# Designing a nanobody against ribonuclease VapC

The target is ribonuclease VapC from Verrucomicrobiota: MPAFLLDTNVLSEIRKGPSRAQPEVWQWWLAMKDQPLFLSVMTLGEIRKGIDRIASRDQPQALLLERWLEEVKESFKAQLIDITPAIAERWGRLQAIRVLPEVDALLASTALHHDLTLVTRNEVDFDGLGVRVLNPFLKG

The starting nanobody, numbered sequentially rather than by an antibody scheme: QVQLVESGGGLVQAGGSLRLSCAASGSDISFYDAGWYRQAPGKQRELVAAIDPEGDINYADSVKGRFTLSRDNAKNTVYLQMNSLKPEDTAVYYCNVYMIRDYWGQGTQVTVSS

The two are predicted to dock like this:
């Protein structure tokens, strides 16, 4: 049974809903939303960072994102994956052979450790790492 | 958990008007995409109108200029004013809210006779 780890960009696109989301991503979401879907705790951190960076200059948007973050945490609950010692060591090994942004390397390490398919718009960045990748932003 | 209860459907002659209401409980719907879908017998469910949390409204082309979506945050309610109704508007109308999960009402029948 396939299981997926979503990155922040995919999750943010899904937030836009059927009217505003890129059609390819929305169609993928409709087909996959009842499958085993996971998030890294680092994705919560990225969302929090985004909220706090805009909080003083766009308070209404920050409030909407706060509610969204709460819904994401509730919807995923036990499907939020911690960074464990095993994942941290895998991250170290990846960074020794391939320079990646730290969060991307943590996502790849999480996906490899749990045998998940990483869902991302940046599939090329993960070439050669042994992680399965799916890019729902690609047109048919 | 969000619960949605539709009302206001019924039988109306072509050219007439109806106002659908969707009362929500369990959460503040101003944070959701909220709106209406419809499904005629033998057809797929289609979007009629939706309002996002920023207040932007999207209408299906087939209803533009005839239907008006509005939201009353104090009553936690979404309305669909349907004017100039046509027989092809006959369908079950469903209230929907979305943020990461869909929540649906039970549906309300709208029948437009010629």
């Amino acid at each position: 049974m396939p299981a997926f780890l979503l990155d922040t960009n995919v999750l943010s696109e899904i937030r836009k809903g059927p009217s505003r989301a890129q059609p390819e991503v929305w169609q993928w979401w409709l087909a996959m939303k009842d499958q085993p879907l996971f998030l890294s705790v680092m994705t919560l951190g990225e969302i929090r960072k985004g909220i706090d960076r805009i909080a003083s200059r766009d308070q209404p948007q920050a409030l909407l994102l706060e509610r969204w973050l709460e819904e994401v945490k509730e919807s995923f609950k036990a499907q939020l994956i911690d960074i464990t010692p095993a994942i941290a060591e895998r991250w170290g090994r990846l960074q020794a052979i391939r320079v990646l942004p730290e969060v991307d390397a943590l996502l790849a390490s999480t996906a490899l450790h749990h045998d998940l398919t990483l869902v991302t718009r940046n599939e090329v960045d993960f070439d050669g790492l042994g992680v399965r990748v799916l890019n729902p932003f690609l047109k048919g | 958990q969000v619960q949605l209860v539709e009302s206001g459907g019924g039988l109306v002659q072509a050219g007439g008007s109806l106002r659908l209401s969707c009362a929500a409980s369990g959460s503040d719907i101003s944070f959701y995409d909220a709106g209406w879908y419809r499904q005629a017998p033998g057809k797929q469910r289609e979007l009629v109108a939706a309002i996002d949390p920023e207040g932007d409204i999207n209408y299906a082309d087939s209803v533009k200029g005839r239907f008006t979506l509005s939201r009353d945050n104090a009553k936690n309610t979404v309305y669909l004013q349907m004017n100039s109704l046509k027989p092809e508007d006959t369908a079950v109308y469903y209230c929907n809210v979305y943020m990461i999960r869909d929540y649906w009402g039970q549906g309300t029948q709208v029948t437009v006779s010629s």

All structures and binding outcomes here are computed, and none comes from an experiment.

1. The nanobody mutation I100->G, in CDR3, scores far below the starting design. Isoleucine rests against the target's E71, whereas the glycine variant cannot be placed reliably on the target. Glycine removes the side chain and loosens the backbone, and either could unsettle the loop. I100 stays.

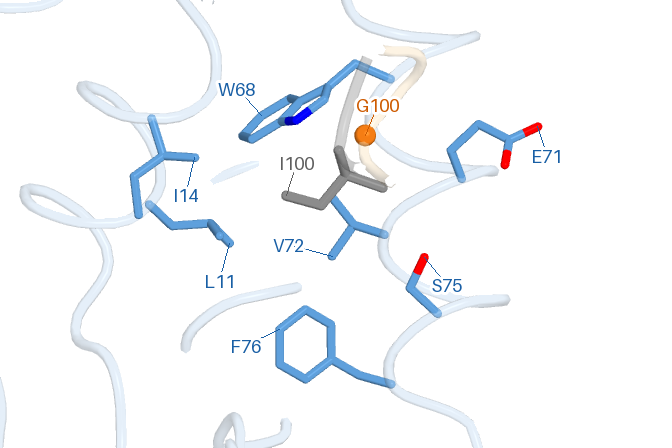
I100->G, with the old side chain gray, the new residue orange, and target residues including E71, V72 and S75 blue. The close-ups each come from a single predicted structure, whose polar contacts are dashed; the text follows the consensus of the predictions, so the two can differ.

2. D52->T, in CDR2, ranks higher than the starting design. Aspartate forms a salt bridge with the target's R20, while threonine simply lies against it and the binder's D33 takes up the pairing. Hydrogen bonds also appear from binder Y32 to target R67 and from binder E54 to target Q61, so the benefit may be indirect. This becomes the best design so far.

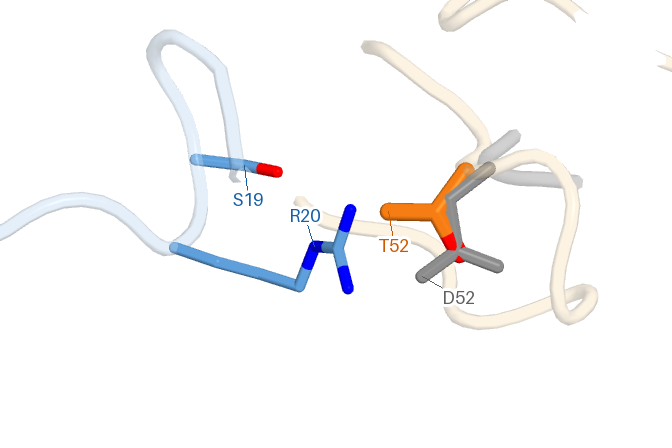
D52->T beside target S19 and R20.

3. T52->D/Y98->F/M99->F is predicted to diminish binding sharply, and is dropped. It reverses the previous mutation and alters two CDR3 contacts. Position 98 loses the hydroxyl that can hydrogen-bond to target W29 and the I14 backbone, and a rigid ring replaces the methionine lying along target R67, W68 and E71. No dependable binding mode emerges, and the blame cannot be divided.

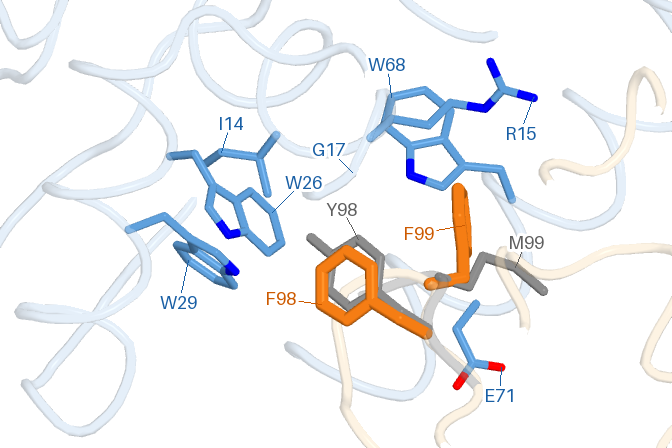
Y98->F/M99->F laid onto the earlier design's pose, near target I14, W26, W29, W68 and E71.

4. With F31->P in CDR1, the modelled interface deteriorates severely. Phenylalanine covers the target's L64 and R67, a helical surface where leucine and the long stem of arginine suit a flat ring. Proline reaches less far and constrains the backbone, which may explain why the complex becomes uncertain. F31 is retained.

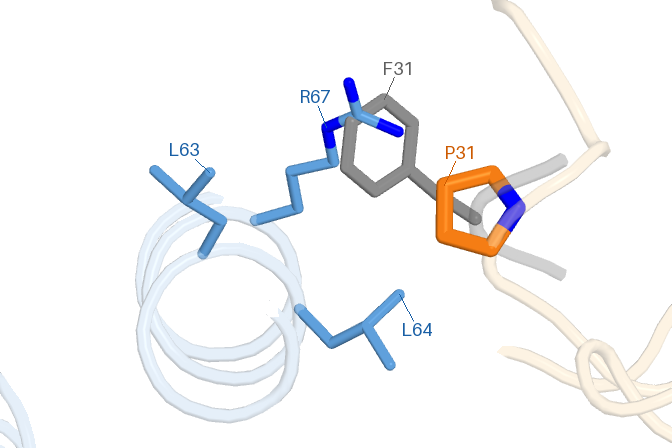
F31->P facing target L63, L64 and R67.

5. M99->Y ranks far lower than the best design so far. Methionine can bend to follow the target's R67, W68 and E71, but with tyrosine the nanobody finds no convincing position. The site probably accommodates a slim, flexible chain better than a bulky ring, so M99 remains.

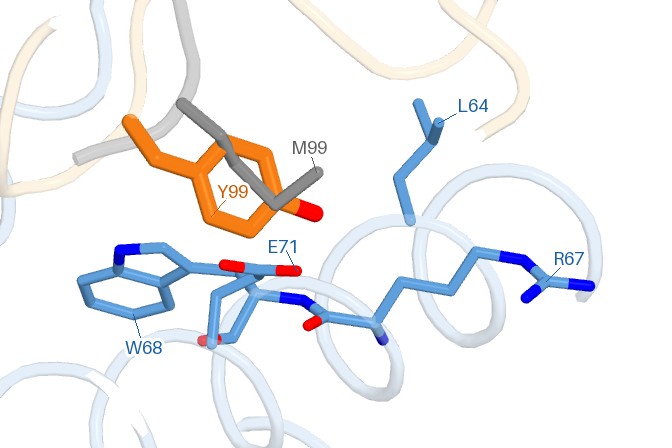
M99->Y among target L64, R67, W68 and E71.

6. For D33->S/P53->R/M99->Y, the predicted effect is strongly negative. Serine gives up the CDR1 salt bridge to target R20, and arginine brings a charge to where the binder's proline touches target L64. The resulting geometry is too uncertain to interpret. Since M99->Y is damaging alone, this discarded variant says little about the other two mutations.

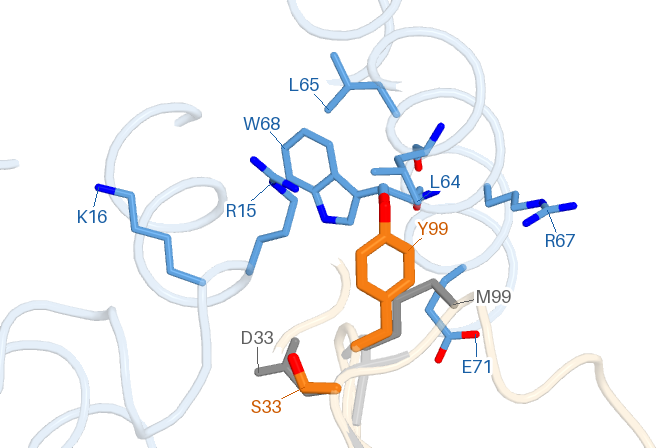
D33->S/M99->Y with target R15, K16, R67, W68 and E71.

7. D33->F/N58->S/Y98->F scores above the best design so far. Position 33 trades its salt bridge for nonpolar contact with the target's P18, which framework residue L47 now meets too. In CDR2, S58 only grazes target S19, where asparagine made fuller contact. F98 loses tyrosine's hydrogen bonds but nestles among target I14, G17, W26 and W29. Binder E54 also settles against target Q61, while binder Y32 loses its bond to R67. Better hydrophobic packing plausibly outweighs the polar losses, though no single mutation can be credited. All three are carried forward.

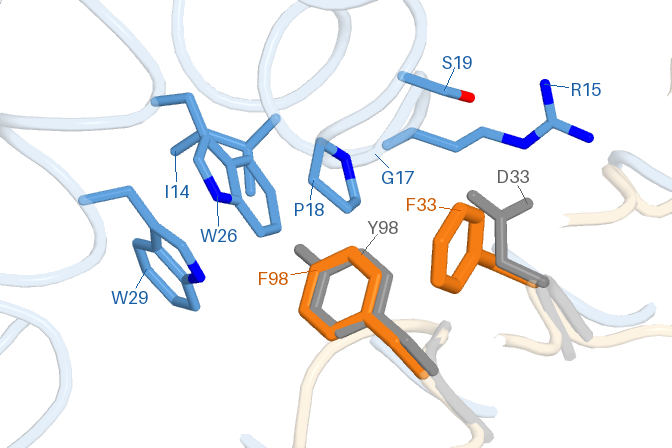
D33->F/Y98->F with target I14, G17, P18, W26 and W29.

8. P53->A/I100->T/Y103->Q is predicted to boost binding. Alanine preserves proline's contact with the target's L64. Threonine, branched like isoleucine, still touches target E71 and V72 and now hydrogen-bonds to S75. At the end of CDR3, Y103 only brushes E71, and glutamine has no lasting partner. The new hydrogen bond is a plausible cause, but it is not tested separately. This variant becomes the best design so far.

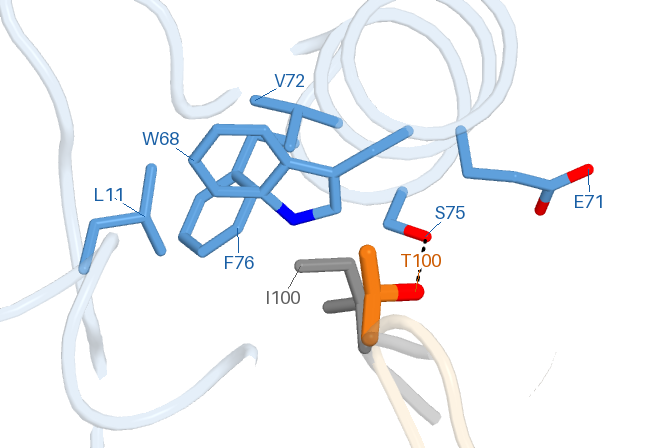
I100->T near target W68, E71, V72 and S75.

9. A53->P/M99->P/T100->I ranks much lower and is set aside, with no trustworthy arrangement of the complex. Two mutations restore residues that earlier designs tolerate, although isoleucine cannot supply threonine's hydrogen bond to target S75. Suspicion therefore falls mostly on P99, which restricts the CDR3 backbone and lacks methionine's reach across target R67, W68 and E71.

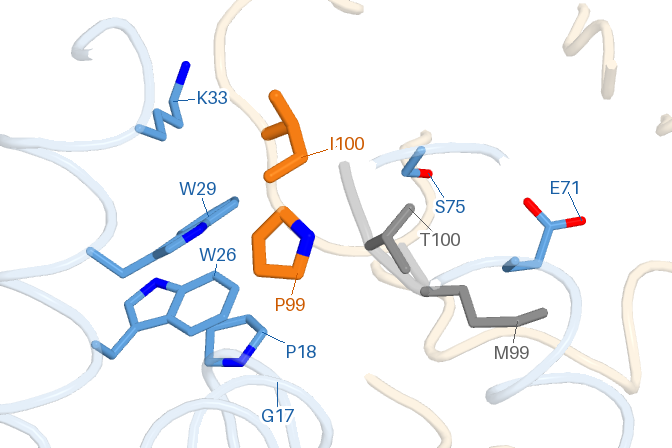
M99->P/T100->I laid onto the earlier design's pose, with target W26, W29, E71 and S75.

10. The variant F33->S/E54->Y/I57->Y scores far below the best design so far. It removes the ring on target P18 and the glutamate that pairs with target R15, hydrogen-bonds to Q61 and touches L64. Binder I57 hardly reaches target R20, so the first two losses look more serious. The new binding mode is unresolved, and none of the mutations is kept.

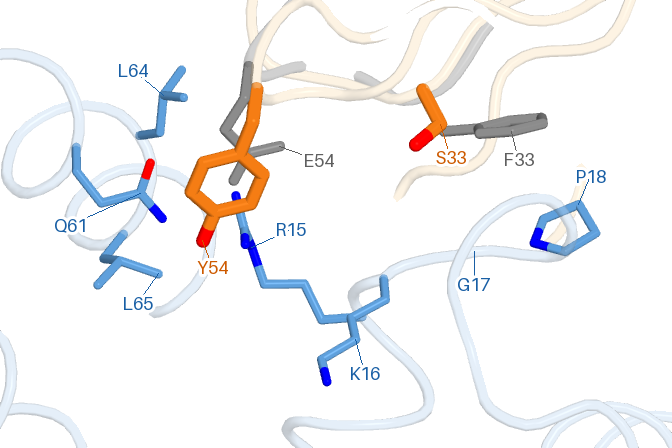
F33->S/E54->Y laid onto the earlier design's pose, near target R15, P18, Q61 and L64.

11. Y32->H, in CDR1, has a negative predicted effect. In the best design so far, Y32 again hydrogen-bonds to the target's R67. Histidine makes no stable contact, and binder M99 loses touch with R67 as well. Tyrosine's longer reach may help hold that arginine in place, and Y32 stays.

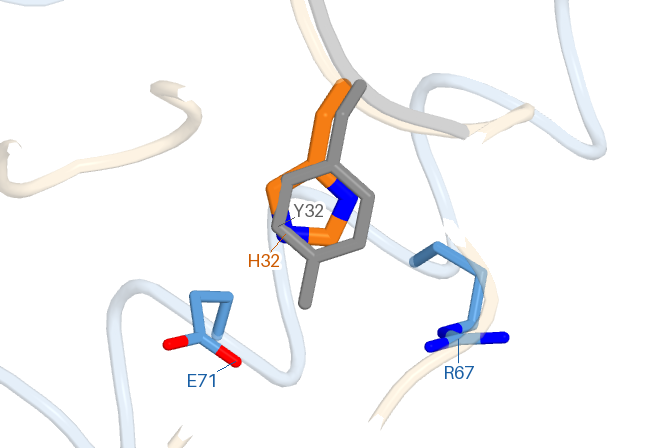
Y32->H beside target R67 and E71.

12. With F31->M/D56->N/D102->T, the modelled interface deteriorates greatly, leaving the nanobody's placement in doubt. Methionine replaces the ring on target L64 and R67, while asparagine removes the charge behind a salt bridge from CDR2's D56 to target R20. Binder D102 merely skims target W29 and L30. Either of the first two mutations could account for the decline, and the variant is rejected.

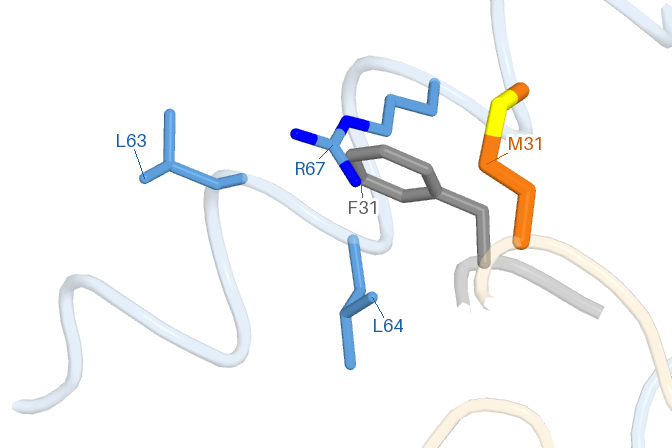
F31->M facing target L63, L64 and R67.

13. F33->Y/E54->M/D102->N is predicted to diminish binding greatly and is not adopted. Tyrosine adds a hydroxyl to the ring on target P18, methionine cannot reproduce glutamate's salt bridge to target R15, and asparagine neutralizes a peripheral binder residue. No clear complex is predicted. As in variant 10, losing E54 is a reasonable suspect, but the accompanying mutations prevent a firm conclusion.

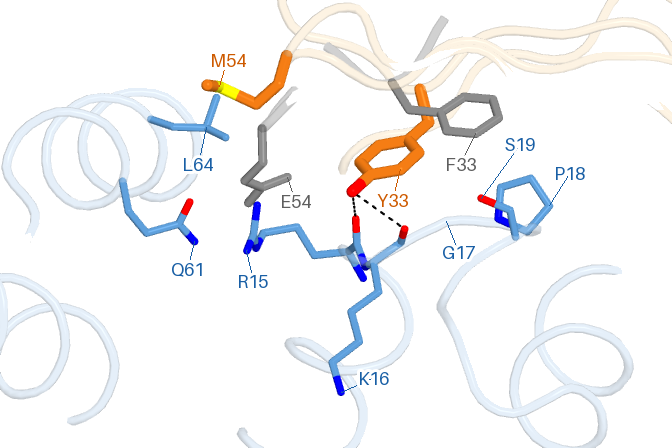
F33->Y/E54->M with target R15, P18, Q61 and L64.

14. F31->W ranks far lower than the best design so far. Tryptophan still meets the target's R67 but loses phenylalanine's contact with L64. R67 also loses its hydrogen bond with binder S27 and its contact with binder M99. The larger ring seems to disturb a closely fitted cluster, so F31 is kept.

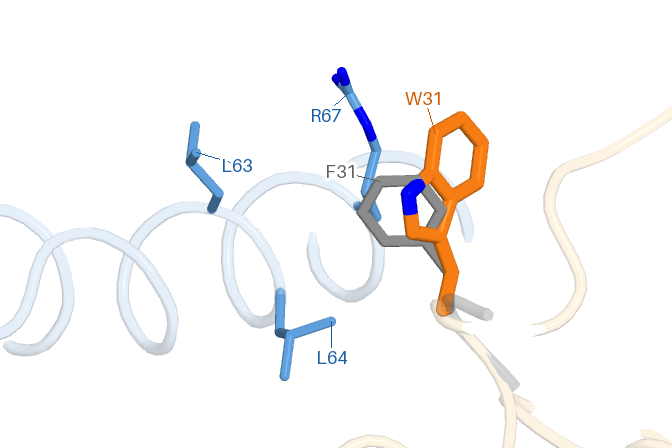
F31->W next to target L63, L64 and R67.

15. For Y32->F/S58->Y/F98->E, the predicted effect is heavily negative. Position 32 loses the hydroxyl that bonds to target R67, and position 58 gains bulk near target S19 and R20. Glutamate replaces the ring lying among target I14, W26 and W29, where burying a charge would probably be costly. Without a reliable structure these explanations remain tentative, and the variant is dropped.

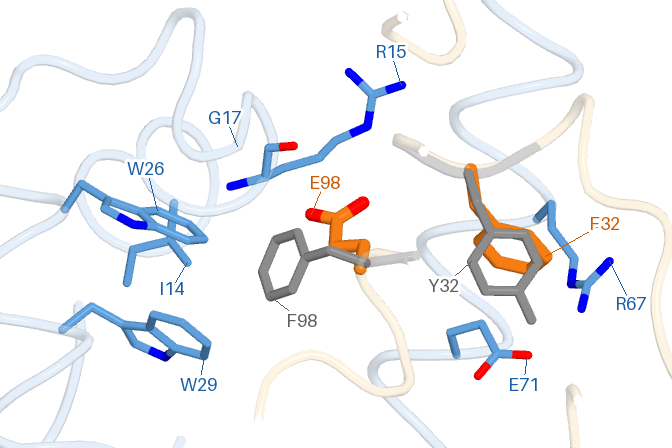
Y32->F/F98->E laid onto the earlier design's pose, with target I14, W26, W29 and R67.

The best design overall is variant 8, which carries D33->F/D52->T/P53->A/N58->S/Y98->F/I100->T/Y103->Q. It scores far above the starting nanobody, and its interface is predicted with confidence.

Its sequence is: QVQLVESGGGLVQAGGSLRLSCAASGSDISFYFAGWYRQAPGKQRELVAAITAEGDISYADSVKGRFTLSRDNAKNTVYLQMNSLKPEDTAVYYCNVFMTRDQWGQGTQVTVSS

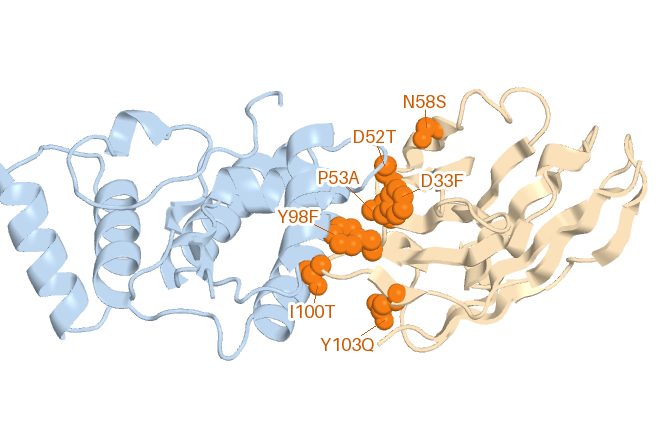
The whole final complex, with the target pale blue, the binder pale orange and the side chains that differ from the start as orange spheres.

The predictions favor a binder that covers this target's nonpolar patches with closely fitting side chains. That means phenylalanine at 31 against target L64 and R67, and flexible methionine at 99 along R67, W68 and E71. Combined mutations also support a ring at 98 beside target I14, W26 and W29, phenylalanine at 33 joining L47 on target P18, and a small residue at 53 against L64. Position 100 appears to need a branched side chain, with threonine also able to bond to target S75.

Around these patches, the predictions favor polar partners for the target's arginines: binder E54 for R15, D56 for R20, and S27 and Y32 for R67. Not every salt bridge needs keeping, however, as neutral threonine is preferred to aspartate at 52. The clearest things to avoid are proline or tryptophan at 31, histidine at 32, tyrosine at 99 and glycine at 100. Removing the acids at 54 or 56, or placing a charge at 98, also looks unfavorable, though that evidence comes only from variants with several mutations.